LprC is a lipoprotein from Mycobacterium, and the sequence used here may represent one domain of it. The site considered lies where the face of a beta sheet meets a helix and neighbouring loops. The binder is a 91-residue helical minibinder. All structures are computed, and computation rather than measurement decides whether a mutation strengthens, weakens or preserves binding.

The target's sequence is MTTDILAKTVGADPLDIQSTFVGAICRWQAANPAGLIDITRFWFEQGSLANERKVAEGLKYQIESRSIAGVQSIVMRPNDPNGSCGVASDAAGVVGWWVNPQAPGIDACAQAIKLMELTLSTNS

The binder starts as SDFIEAIIDEALEKLIELAEELSAEELIEEIIDIAEEVLEEYIDDEEIIEEILDEFEPFLPLAKGFFKDNPLMLIHVAINNLKEIIQEINQ

Predicted complex (target, then binder):
Amino acid sequence: MTTDILAKTVGADPLDIQSTFVGAICRWQAANPAGLIDITRFWFEQGSLANERKVAEGLKYQIESRSIAGVQSIVMRPNDPNGSCGVASDAAGVVGWWVNPQAPGIDACAQAIKLMELTLSTNS
Amino acid sequence: SDFIEAIIDEALEKLIELAEELSAEELIEEIIDIAEEVLEEYIDDEEIIEEILDEFEPFLPLAKGFFKDNPLMLIHVAINNLKEIIQEINQ
Repeated sequence: MTTDILAKTVGADPLDIQSTFVGAICRWQAANPAGLIDITRFWFEQGSLANERKVAEGLKYQIESRSIAGVQSIVMRPNDPNGSCGVASDAAGVVGWWVNPQAPGIDACAQAIKLMELTLSTNS
Repeated sequence: SDFIEAIIDEALEKLIELAEELSAEELIEEIIDIAEEVLEEYIDDEEIIEEILDEFEPFLPLAKGFFKDNPLMLIHVAINNLKEIIQEINQ
């Protein structure tokens, strides 16, 4: 995932994106006209979609099963005021994308699903 | 294995209960304390526990920055990272 592709996906200027990488986690902070957006990708080779579902259920997220790029996935909505959304896919362990806007008005699920589509299509 | 899964499941259950009450900032210290407490139940070697915690603890302040108003994501990421570390050391 390049900074340019990520910026286009979330409606941000690539020059306004800051990125940090810590172990299995990549984070970007992007500026969208609606506000700042925190974007996280994780890949846990020892993780599982079942574990992701268990965490989401314990935290009382709304969960929807979905196929993304032919891969078994879940969409997770915490129903927070800013409309955060995550997706997790059963790919070599588990791969996940979270989009956490700092203000309302962003379709975070559409962005997270698109980021996952791009990830699974380029790595499959 | 069953051993690592038991550690992770126990830590997860404890942290989920706290998440309803605590912010991400408050959770950092609790995540470390619970991870140490649960590791001590399953691992007898203090040097192995310390090796796990030495790799785990620096991760948490950075993860907090990622998820500052989302303590549930902090738990999510911390638990999975702990599992990865335990499995790497246990190899």

The starting design, which serves as the first running best, has no reliably predicted position on the target. Trial 1 makes L12G + Q87S, in the binder's first and fourth helices. Predicted binding is reduced. The variant cannot be placed with confidence either, so contacts offer no explanation, although glycine generally destabilizes a helix.

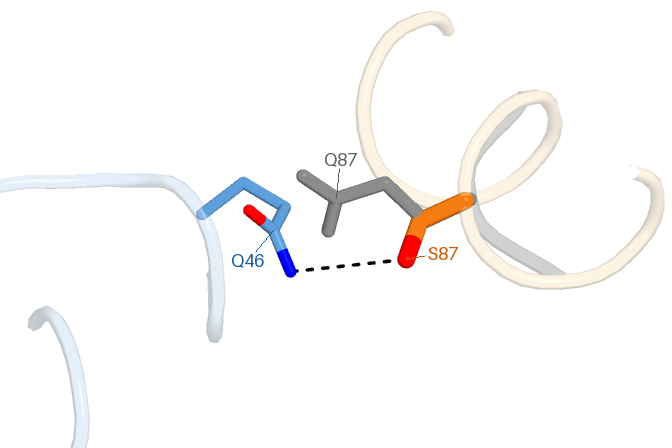
Q87S near target Q46, with the old binder laid onto the new pose; in the close-ups, old side chains are gray, new ones orange and target residues blue. Each close-up shows one of several predicted models, with close polar atoms joined by dashes; the text goes by what most predictions agree on, which may be fewer bonds.

Trial 2 returns to the start with E13D + I16L in helix 1 and L72Y in helix 4, written together as E13D + I16L + L72Y. Predicted binding improves, and all three are kept. A defined interface appears: binder D13 forms a salt bridge with target K54, and binder L16 lies against K54, V55 and G58 on the target's helix. Binder Y72 nestles among target F42, V55, A56, L59, Y61, M76 and W98, while packing against and hydrogen bonding to E52. Tyrosine plausibly suits a greasy pocket with a polar edge, but the credit belongs to the set.

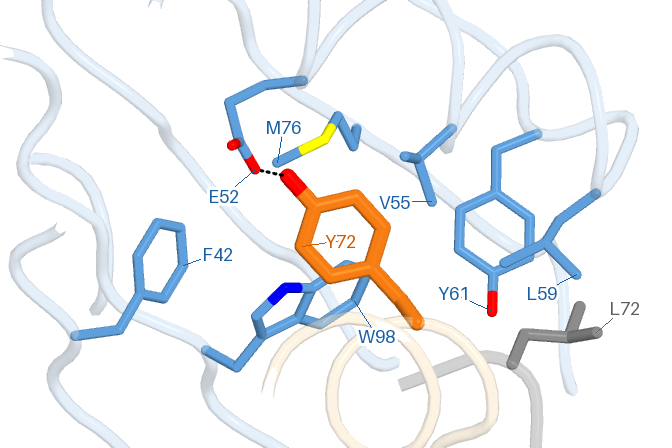
L72Y among target F42, E52, V55, L59, Y61, M76 and W98.

Trial 3 is E20D + Q87R. Binder E20, in a loop, only grazes target K60, and Q87 has no lasting contact. The pair greatly improves predicted binding and joins the running best. D20 rests on target L59 and K60, and binder D69 gains a backbone hydrogen bond to target N100, while R87 remains out of contact. The shorter acid may fit more closely against the end of the target's helix, though an indirect contribution from arginine is possible.

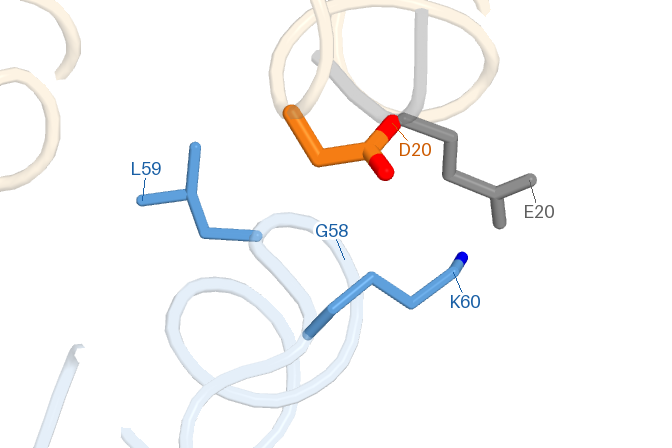
E20D beside target G58, L59 and K60, with the old binder laid onto the new pose.

In trial 4, the mutations are F66H + D69S. Binder F66, in helix 3, covers target T20 and R27 and makes a backbone hydrogen bond to R27, and D69 has its bond to N100. Predicted binding is sharply reduced. The binder shifts, with H66 bonding to target D38 and Q102, and S69 to target D80. These new polar links apparently cannot replace the original seating on the sheet.

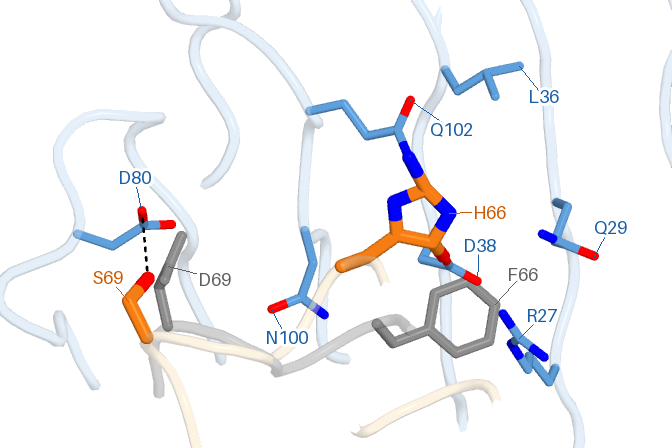
F66H + D69S with target R27, D38, D80, N100 and Q102, the old binder laid onto the new pose.

Trial 5 applies L12Y + L16I + A19V. Binder L12 brushes target N51 and V55, L16 spans K54, V55 and G58, and A19 just reaches L59. The result is a large reduction in predicted binding. Y12 and V19 pack on target V55 and L59 respectively, but I16 keeps only G58, and binder D20 loses its contacts. Isoleucine branches close to the backbone and may follow the target's helix less well than leucine.

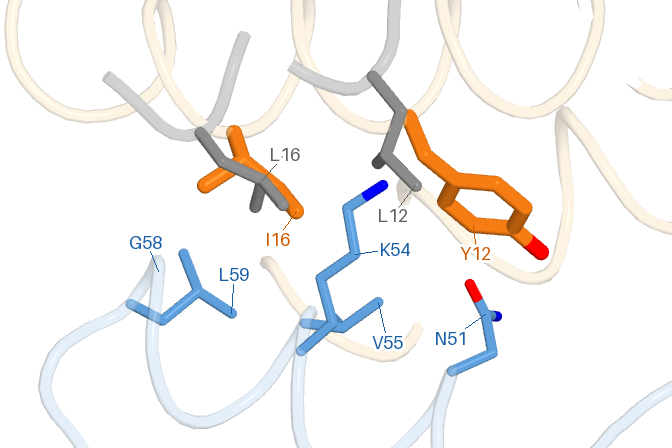
L16I + L12Y facing target N51, K54, V55, G58 and L59.

Trial 6, L12M + L16M, puts flexible side chains in place of the same two leucines on the target's helix. Predicted binding is reduced. Both methionines touch target V55, and M16 retains G58 but misses K54. Binder D20 gains a salt bridge with target K60, to no net benefit. Leucine's shape at position 16 may matter beyond its hydrophobicity.

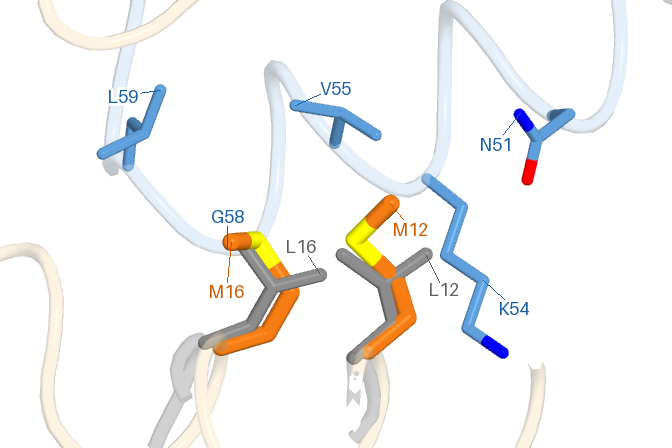
L16M + L12M against target N51, K54, V55, G58 and L59.

Trial 7 combines L16Q + H76N, changing that leucine on target K54, V55 and G58 along with a histidine that packs on target F44 and hydrogen bonds to E52. Predicted binding is greatly reduced. N76 preserves the histidine's contacts, whereas Q16 touches only G58, and binder F66 loses its bond to target R27. A polar amide is probably poor cover for target V55, although the missing histidine ring could also matter.

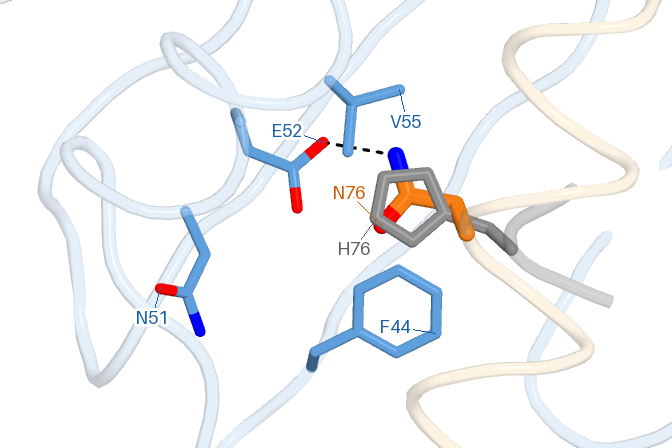
H76N near target F44, N51, E52 and V55.

For trial 8, P71K + M73L alters the start of helix 4. Binder P71 skims target L59 and Y61, while M73 lies across the sheet on I25, T40, F42 and W98. A steep reduction in predicted binding follows. K71 packs on target L59, but L73 no longer reaches I25, and binder D69 and N70 lose contacts with target N100. Methionine's reach may be useful here, and proline may help shape the preceding loop.

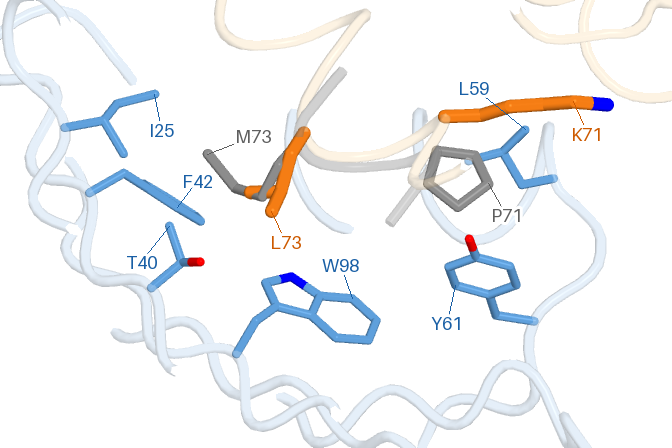
M73L + P71K with target I25, T40, F42, L59, Y61 and W98.

Trial 9 introduces D20E + N70H. Binder D20 sits on target L59 and K60, and the loop residue N70 packs on W98 and N100, hydrogen bonding to the latter. Predicted binding is much reduced. The pose moves, leaving E20 without a steady partner and H70 barely within reach of target S84 and N100. Both positions seem to suit short side chains, in keeping with the earlier gain when D20 arrived.

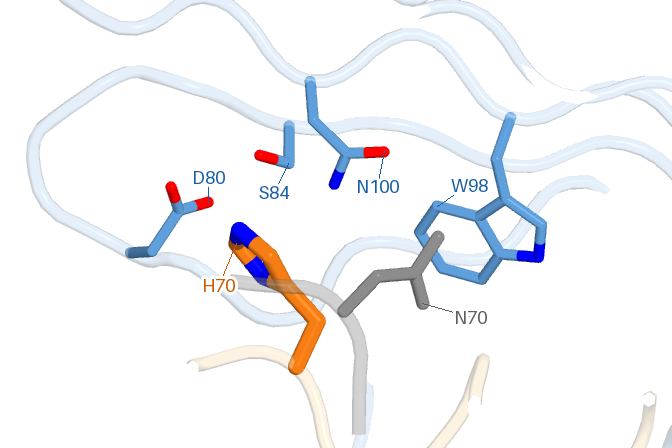
N70H beside target D80, S84, W98 and N100.

Trial 10 makes N81A + E84D at helix 4 positions that have no persistent contact with the target. Predicted binding is improved, and this becomes the running best. Neither new residue engages the target, and binder D69's bond to target N100 and Y72's packing on target E52 actually disappear. The contacts do not explain the gain; alanine's preference for helices is one possibility.

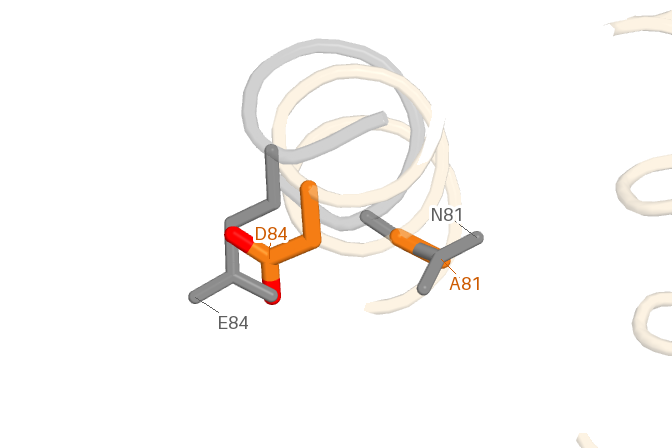
N81A + E84D, with no target residue close enough to draw.

Trial 11 tests D20L + I75A. Both original residues contact target L59, and D20 also touches K60. Predicted binding is heavily reduced, and the binder no longer has a dependable pose. Removing an acid beside a lysine while trimming the nonpolar cover over L59 may undermine this side of the interface.

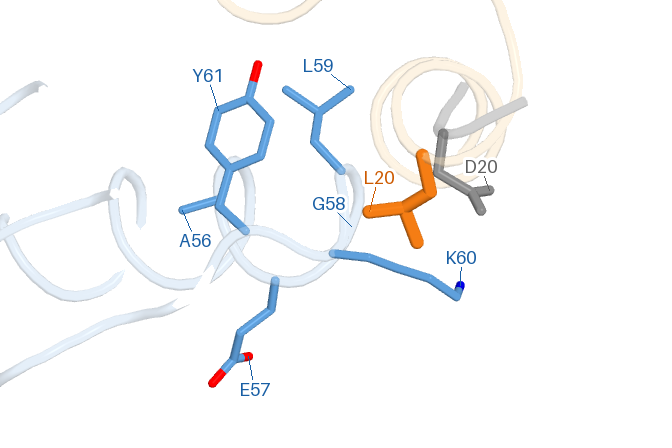
D20L near target G58, L59, K60 and Y61, with the variant laid onto the earlier design's pose.

In trial 12, L16S + F66L + Y72M replaces the leucine on the target's helix, the phenylalanine now over target T20, V22 and R27, and the tyrosine in the pocket. Predicted binding is reduced by a wide margin. S16 touches only target K54, and L66 only R27, without the backbone bond. M72 keeps much of the pocket but loses target F42 and the hydrogen bond to E52. Each substitution gives up contacts, so all may share the cost.

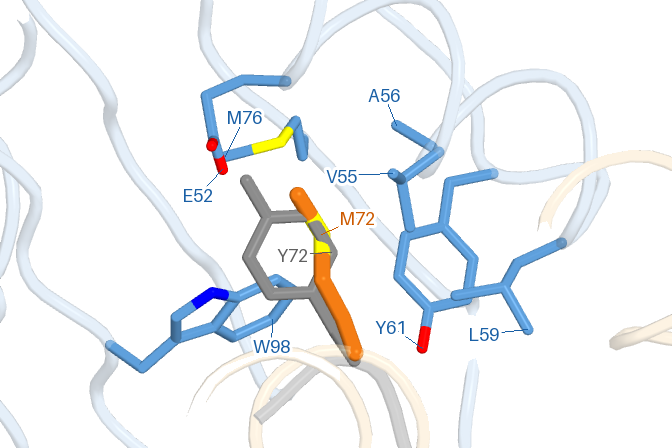
Y72M among target E52, V55, A56, L59, Y61, M76 and W98.

Trial 13 pairs L12R + N80G. Binder L12 has only glancing contact with target N51 and V55, as N80 does with F44. Predicted binding is strongly reduced. R12 hydrogen bonds to target N51 and packs on K54 and V55, but binder L16 loses K54 and D20 loses L59. Arginine may disturb its neighbours' fit, while G80, still grazing F44, may loosen helix 4.

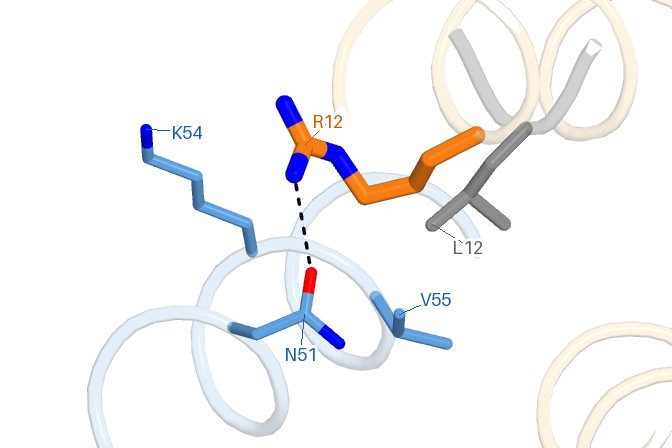
L12R beside target N51, K54 and V55.

Trial 14, N80G + R87Y, again changes the asparagine at the edge of target F44, now with an arginine that holds no target residue. This brings a large reduction in predicted binding. Y87 and binder D84 meet target Q46 in a shifted pose, while binder D20 leaves target L59 and K60 and binder F67 leaves R27. The new peripheral contacts seem to come at the expense of established ones.

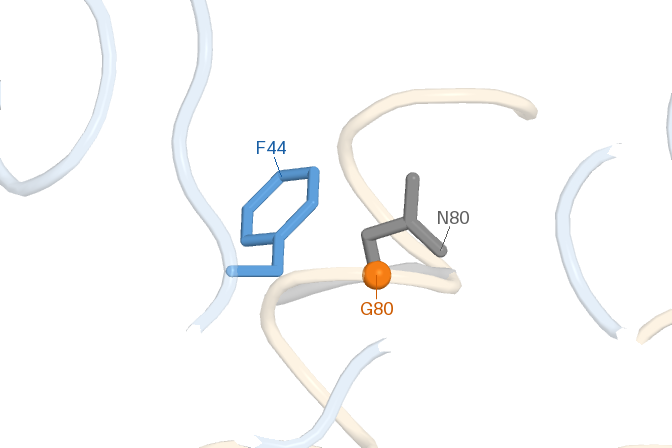
N80G near target F44, with the old binder laid onto the new pose.

Trial 15 is E36R + M73L + N80G. Binder E36, in helix 2, has no steady target contact, M73 rests on target I25, T40, F42 and W98, and N80 skirts F44. Predicted binding is reduced. R36 and G80 make no lasting contact, and L73 again falls short of I25. Binder F67 takes up I25 but gives up target R27 and T40, which suggests an imperfect rearrangement around the shorter side chain.

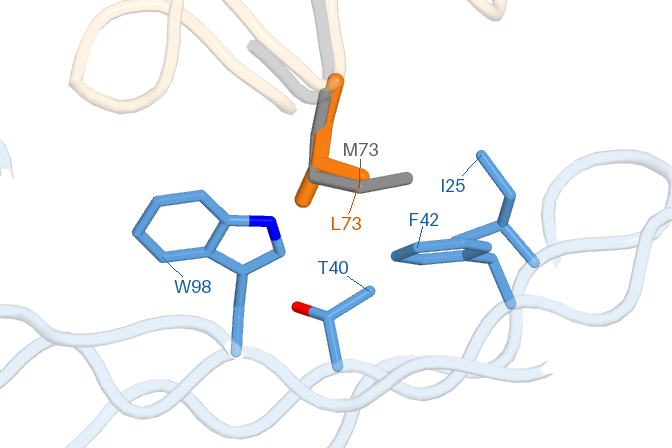
M73L over target I25, T40, F42 and W98.

Trial 16 makes L16V + Y72W, at the leucine on target K54, V55 and G58 and the pocket tyrosine bonded to E52. Predicted binding is reduced severely. In the altered pose, V16 scarcely reaches target G58, and W72 touches L59, Y61 and P78, having lost F42, W98 and E52. Valine is probably too short, and tryptophan too bulky to sit as tyrosine does.

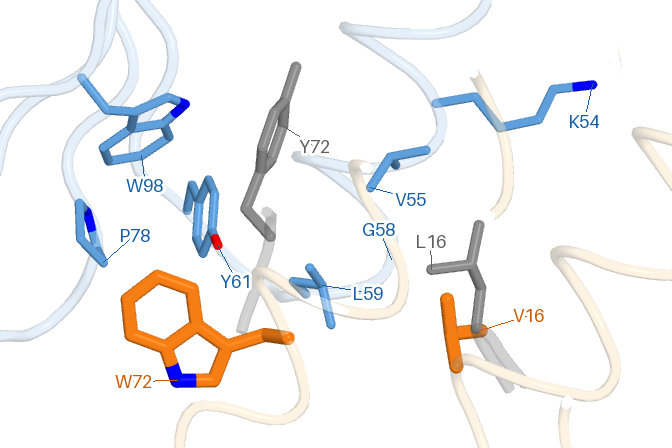
Y72W + L16V with target K54, V55, G58, L59, Y61, P78 and W98.

The best design overall comes from trial 10 and carries E13D + I16L + E20D + L72Y + N81A + E84D + Q87R. Its predicted binding is greatly improved over the start, and its interface is modelled with confidence.

Its sequence is SDFIEAIIDEALDKLLELADELSAEELIEEIIDIAEEVLEEYIDDEEIIEEILDEFEPFLPLAKGFFKDNPYMLIHVAINALKDIIREINQ

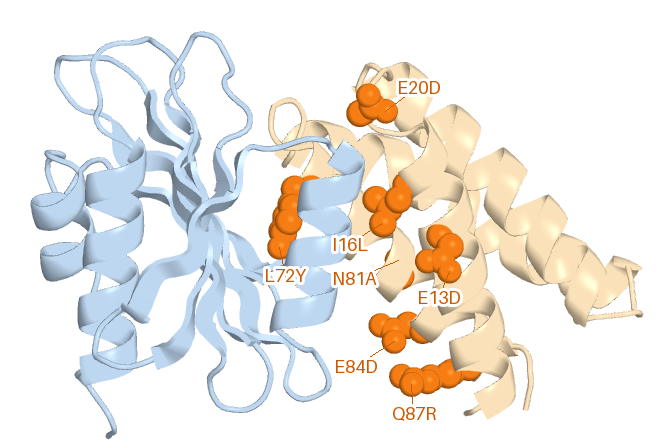
The final complex, with the target pale blue, the binder pale orange and side chains that differ from the start as orange spheres.

Since mutations always came in groups, the preferences of single positions remain inferences. The predictions favor a binder that covers both the target's helix and its sheet. At the centre, binder position 72 calls for tyrosine, with its ring in the hydrophobic pocket and its hydroxyl available to target E52. Along the target's helix, the favored residues are leucine at 16, a nonpolar I75 against target L59, and aspartates at 13 and 20 beside target K54 and K60. Over the sheet, they are the aromatic F66 and F67 around target R27, a long M73 reaching target I25, and V77 on target V22 and I25. Binder N70 and H76 combine packing with hydrogen bonds to target N100 and E52 respectively.

The predictions argue against other shapes or polar side chains at binder position 16, replacing the aromatics at 66 and 72, shortening M73, and enlarging D20 or N70. Every variant with glycine at 12 or 80 also loses predicted binding. Extra contacts at the rim, such as those from positions 12 and 87, bring no predicted benefit when the established packing suffers.